# Design review: an antibody Fv against MsrA

The binder covers a mixed aromatic and charged surface on peptide methionine sulfoxide reductase MsrA from Pseudomonadota. On one side, a helix presents arginines and tyrosines. On the other, loops offer backbone groups and polar side chains, with a tryptophan and a cysteine nearby.

Target sequence: MNKLIGLVFLSGCSLSVFGKTAEAIFAGGCFWFMEADFYKQKGVLATITGFDGGTTPDPTYEEVTAGHTNYTEAVRIIYNPAQISYKQLLDYFWHHIDPTTEDAQFCESGRQYRAAIFYLNENQKRIALESKKSIEKKFPKIYTEILPSTTFYAADDDHQNYSQKNPLRYRYYRFRCGRDSRLEAIWGKP

Starting Fv: VH: EVQLVQSGAEVKKPGSSVKVSCKASGGSSRNLTISWVRQAPGQGLEWMGVINRLYGIINYAQKFQGRVTITADESTSTAYMELSSLRSEDTAVYYCARPSPRPPGGFDMDYWGQGTLVTVSS VL: NFMLTQPHSVSESPGKTVTISCTRSSGSNTVAPMQWYQQRPGSAPTTVIYDDTKRLSGVPDRFSGSIDSSSNSASLTISGLKTEDEADYYCQSDGNTPTSKVFGGGTKLTVL

All structures and effects on binding described here come from computational prediction, not laboratory measurement. Binder residues are marked HC (heavy chain) or LC (light chain), and unmarked residues belong to the target. Numbering runs sequentially along each chain.

In the starting design, CDR-H3 reaches Cys30, Trp32, Glu108 and Tyr113 and lies against the helix. HC Tyr55 in CDR-H2 sits by Thr101 and Phe106. The light chain supplies acidic partners: LC Asp51 and LC Asp52 for Arg169, and LC Asp94 for Arg176. This design is the first running best.

## 1. HC Y55R + LC D52F

HC Y55R + LC D52F is predicted to make the binder neither tighter nor looser than the running best. HC Tyr55 hydrogen-bonds to Asp98 and the Phe106 backbone and rests against Thr101, Phe106 and Arg182. The arginine instead touches Cys107 and bonds to the backbone of Arg176 and Cys177. In CDR-L2, LC Phe52 stays against Arg169 but cannot form the salt bridge. Gains and losses may cancel, and neither mutation is kept.

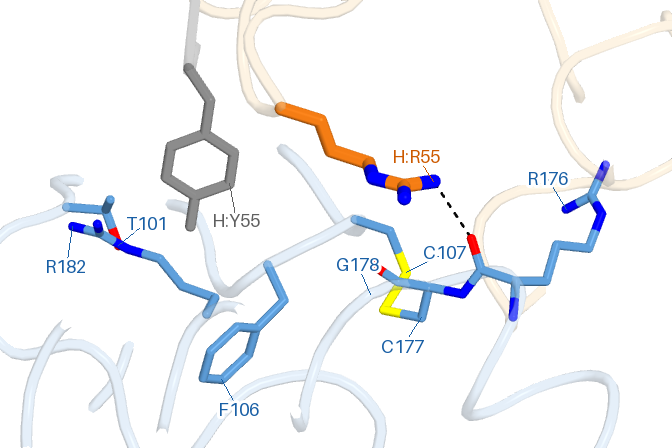
HC Y55R near Thr101, Phe106, Cys107, Arg176 and Cys177, with the old side chain gray, the new one orange and target residues blue. Throughout, dashed lines are the polar contacts of just the one model drawn; a bond that most other predictions lack is treated as absent in the text.

## 2. HC P101E

Given HC P101E, the binder is expected to bind the target far worse. The backbone of HC Pro101 in CDR-H3 hydrogen-bonds to Tyr113, whereas the glutamate only grazes Ser109 and Tyr113. HC Tyr55 also loses its bond to Asp98. Proline's rigidity may help position this version of the loop, and it stays.

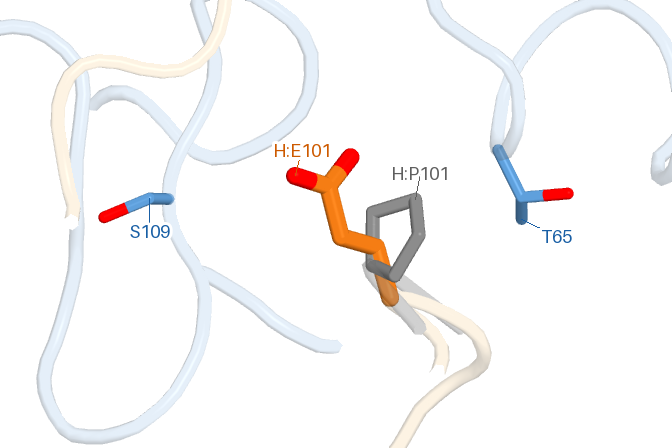
HC P101E beside target Thr65 and Ser109.

## 3. HC Y55K

The HC Y55K mutant, built from the running best, is modelled as the weaker binder. Lysine gives up the tyrosine's packing and hydrogen bonds and finds no lasting partner. Arginine does find new contacts in mutant 1, so positive charge alone seems insufficient here. The mutation is dropped.

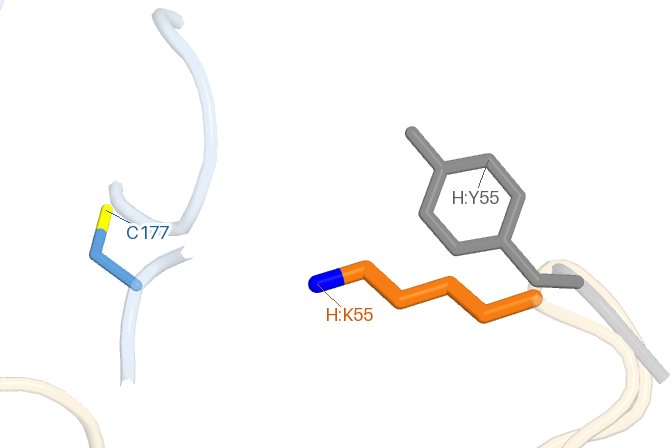
HC Y55K near target Cys177, with the old binder overlaid on the new pose.

## 4. HC P104L + LC D51F + LC D52S

The predicted effect of HC P104L + LC D51F + LC D52S on binding is strongly negative. Beforehand, HC Pro104 lies against Trp32 and Tyr173, both LC aspartates pair with Arg169, and LC Asp51 also bonds to Tyr173. The mutant cannot be placed reliably on the target, so its contacts are unknown. Disturbing aromatic packing and charge pairing together may be too much, but no single mutation can be blamed. None is retained.

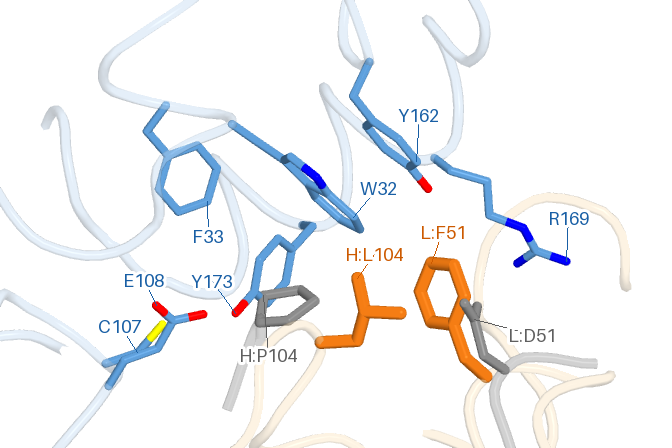
HC P104L + LC D51F among target Trp32, Phe33, Arg169 and Tyr173.

## 5. HC Y55N

Against the target, HC Y55N makes for a worse binder in the prediction. Asparagine can form hydrogen bonds but is probably too short to reach the tyrosine's partners, and it holds no stable contact. HC Leu54 newly touches Cys107, apparently without making up the loss. The tyrosine remains.

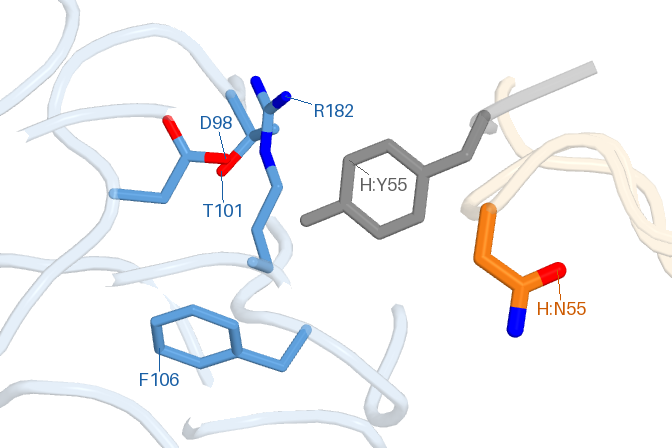
HC Y55N with target Asp98, Thr101, Phe106 and Arg182.

## 6. LC P33E

LC P33E is computed to make the binder looser than the running best. LC Pro33 in CDR-L1 rests on Arg169 and Tyr172. The glutamate forms a salt bridge with Arg169 and lies against Tyr172 and Tyr173, which looks attractive locally. However, LC Val31 loses its backbone bond to Arg169, HC Phe107 leaves Tyr172, and HC Tyr55 releases Asp98. Those losses may outweigh another acid for an arginine that is already paired. The mutation is set aside.

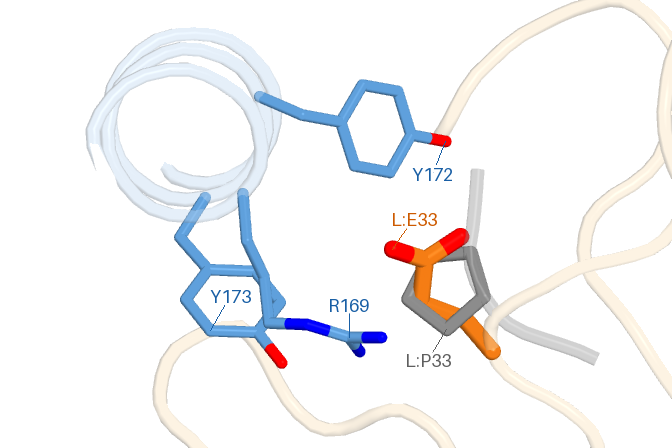
LC P33E beside target Arg169, Tyr172 and Tyr173.

## 7. HC P103G

With HC P103G, the binder is expected to bind the target better. HC Pro103 in CDR-H3 sits against Cys30, Glu108 and Tyr113, while glycine only brushes Tyr61, Glu108 and Tyr113. A backbone bond to Arg176 moves from HC Gly105 to HC Pro104, and HC Phe107 loses packing on the helix. These contacts do not readily explain the gain, although glycine may let the loop settle with less strain. This mutant becomes the running best.

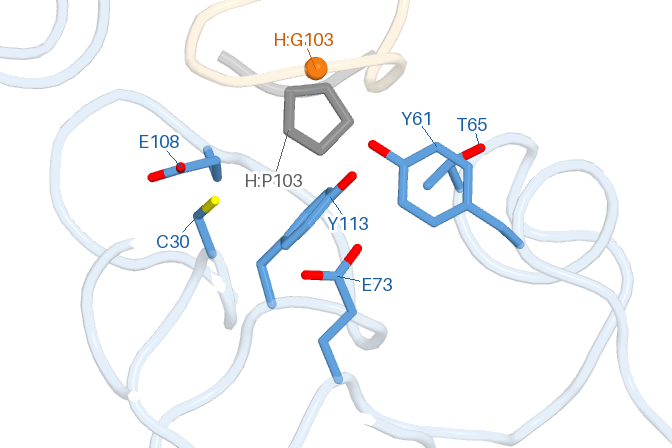
HC P103G among target Cys30, Tyr61, Glu108 and Tyr113.

## 8. HC R102K + LC V31I

Built from the running best, the HC R102K + LC V31I mutant is predicted to be the stronger binder. HC position 102 exchanges a glancing contact with Thr65 for one with Tyr113. LC Ile31 keeps the valine's backbone bond to Arg169 and its contact with Tyr172.

The clearer changes are nearby: HC Asp108 gains a salt bridge with Arg176, and the HC Gly106 backbone switches from Arg176 to Glu108. These conservative mutations may act by adjusting the loops, though their shares cannot be separated. Both are carried forward.

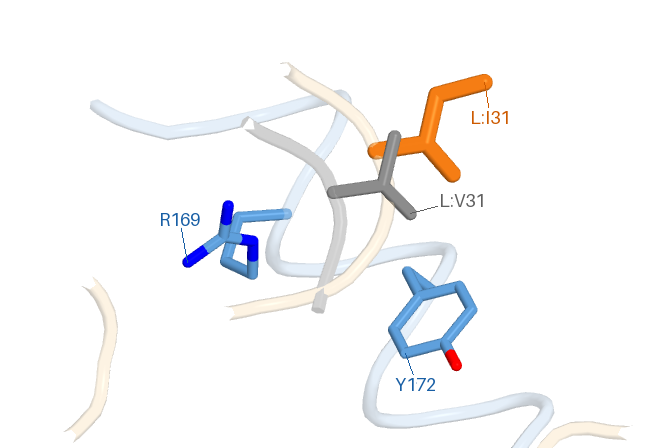
LC V31I beside target Arg169 and Tyr172.

## 9. HC R30S + HC K102R

The modelled effect of HC R30S + HC K102R on binding is negative. HC Arg30 in CDR-H1 skims Glu102, Asp103 and Ser109, and HC Lys102 skims Tyr113. Neither replacement keeps a steady contact. The salt bridge from HC Asp108 to Arg176 disappears, which fits a role for lysine in arranging CDR-H3. Removing a positive charge near the acidic target loop could also matter. The running best stands.

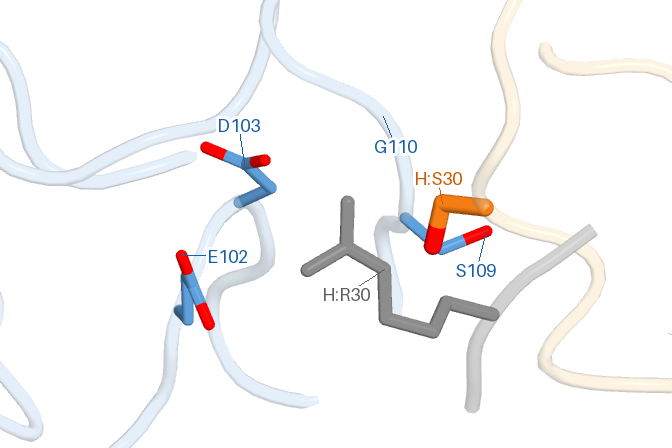
HC R30S near target Glu102, Asp103, Ser109 and Gly110.

## 10. HC D108Y + LC D94G

HC D108Y + LC D94G is predicted to make for a worse binder. Both aspartates form salt bridges with Arg176, and LC Asp94 in CDR-L3 also hydrogen-bonds to Tyr172. The new tyrosine finds no stable partner, and the glycine hardly reaches the helix. Stripping Arg176 of these counter-charges is a plausible cause. Both aspartates stay.

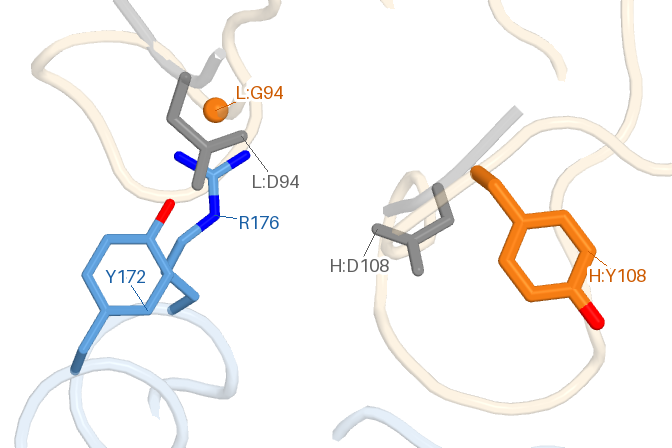
HC D108Y + LC D94G with target Tyr172 and Arg176.

## 11. HC P101E + HC M109I + LC A32E

HC P101E + HC M109I + LC A32E is computed to make the binder tighter than the running best. HC Pro101 at this stage rests on Thr65 and Ala66. The glutamate instead hydrogen-bonds to Ser109 through both backbone and side chain. HC Lys102 bonds to the Ser109 backbone, and HC Arg30 engages Ala104 and the Phe106 backbone as HC Tyr55 leaves Phe106. HC position 109 has no steady target contact in either form. LC Glu32 stays against Tyr172 but loses the alanine's backbone bond to Arg169.

The contrast with mutant 2 suggests that HC Glu101 depends on context, perhaps the more flexible loop containing HC Gly103, or the accompanying mutations. All three mutations join the running best, with no individual credit established.

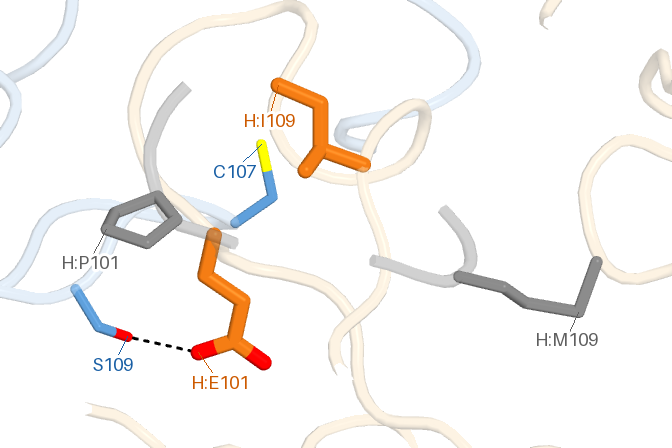
HC P101E + HC M109I with target Cys107 and Ser109, the old binder overlaid on the new pose.

## 12. HC N31H + LC P98V

Given HC N31H + LC P98V, the binder is expected to bind about the same. HC Asn31 lightly touches Phe106, Cys107 and Ser109, while LC Pro98 lies against Phe175 and Arg176. Neither replacement holds a contact. Small gains elsewhere, including a bond from HC Arg30 to Ser109, may compensate. The mutations are not adopted.

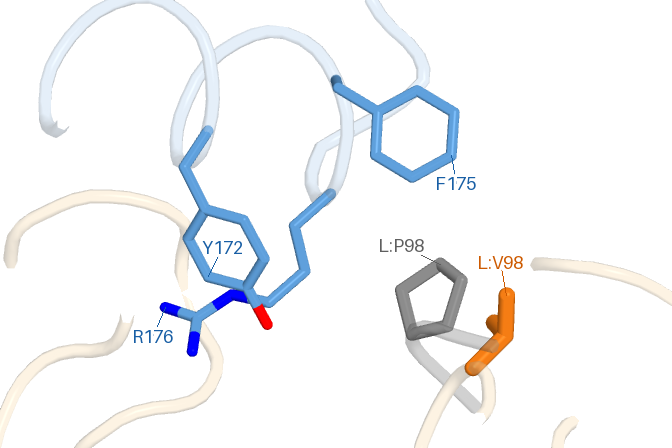
LC P98V beside target Tyr172, Phe175 and Arg176.

## 13. HC E101P + HC F107L + LC E32A

The HC E101P + HC F107L + LC E32A mutant is modelled as a weaker binder than the running best. The restored proline trades the Ser109 bonds for a backbone bond to Gln112. HC Leu107 keeps the phenylalanine's contact with Arg176 but not Cys107, and LC Ala32 regains its bond to Arg169. The binder shifts, with HC Arg30 leaving Phe106 and HC Lys102 leaving Ser109. Loss of this network may explain the result, though the smaller leucine could contribute. Nothing is carried forward.

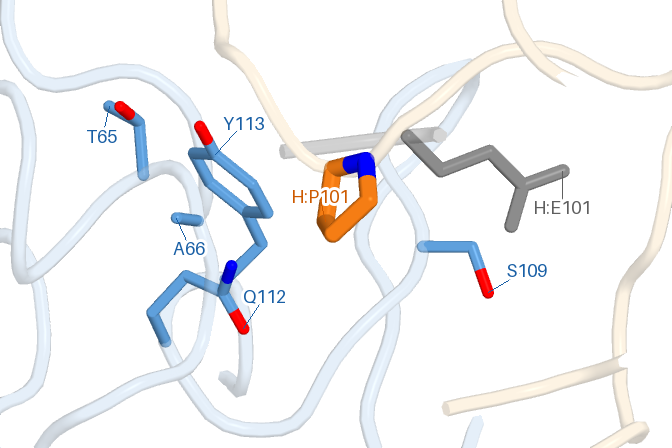
HC E101P near target Thr65, Ser109, Gln112 and Tyr113, with the old binder overlaid on the new pose.

## 14. HC K102R + HC P104G

The computed effect of HC K102R + HC P104G on binding is negative. HC Pro104 nestles among Cys30, Trp32, Phe33 and Tyr173. Glycine makes backbone bonds to Glu108 and Arg176 but has no ring to fill that space. The arginine loses the lysine's bond to Ser109 and makes only faint contacts, and the binder moves on the target. Either mutation could be responsible, and both are discarded.

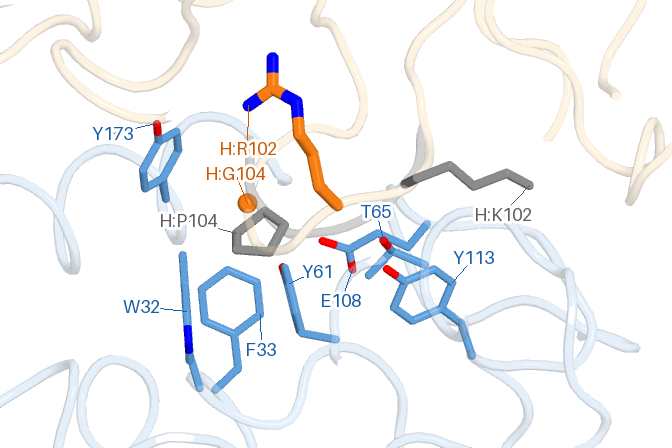
HC K102R + HC P104G among target Trp32, Phe33, Glu108, Tyr113 and Tyr173.

## The resulting design and what the target wants

The overall best is mutant 11, predicted to bind far better than the start, with a confidently modelled interface. It carries HC P101E + HC R102K + HC P103G + HC M109I + LC V31I + LC A32E.

Final Fv: VH: EVQLVQSGAEVKKPGSSVKVSCKASGGSSRNLTISWVRQAPGQGLEWMGVINRLYGIINYAQKFQGRVTITADESTSTAYMELSSLRSEDTAVYYCARPSEKGPGGFDIDYWGQGTLVTVSS VL: NFMLTQPHSVSESPGKTVTISCTRSSGSNTIEPMQWYQQRPGSAPTTVIYDDTKRLSGVPDRFSGSIDSSSNSASLTISGLKTEDEADYYCQSDGNTPTSKVFGGGTKLTVL

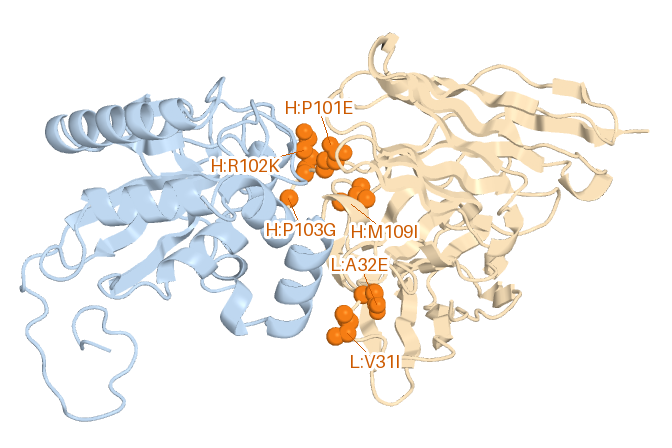
The final complex, with the target pale blue, the binder pale orange and side chains that differ from the start shown as orange spheres.

Along the target helix, the predictions favor acidic partners for the arginines: LC Asp51 and LC Asp52 at Arg169, and HC Asp108 and LC Asp94 at Arg176. Nonpolar packing from LC Ile31, LC Pro33 and HC Phe107 surrounds these pairs.

In CDR-H3, they favor a compact proline at HC 104 against the aromatic cluster and glycine at HC 103, the only predicted gain traced to a single mutation. In that setting, HC Glu101 and HC Lys102 supply hydrogen bonds to Ser109, while HC Arg30 holds the Phe106 backbone.

The predictions argue against removing both aspartates from either arginine, adding an acid at LC 33, or placing glutamate alone at HC 101 in the starting loop. They also disfavor lysine or asparagine at HC 55 in the starting design, and both combinations that replace HC Pro104.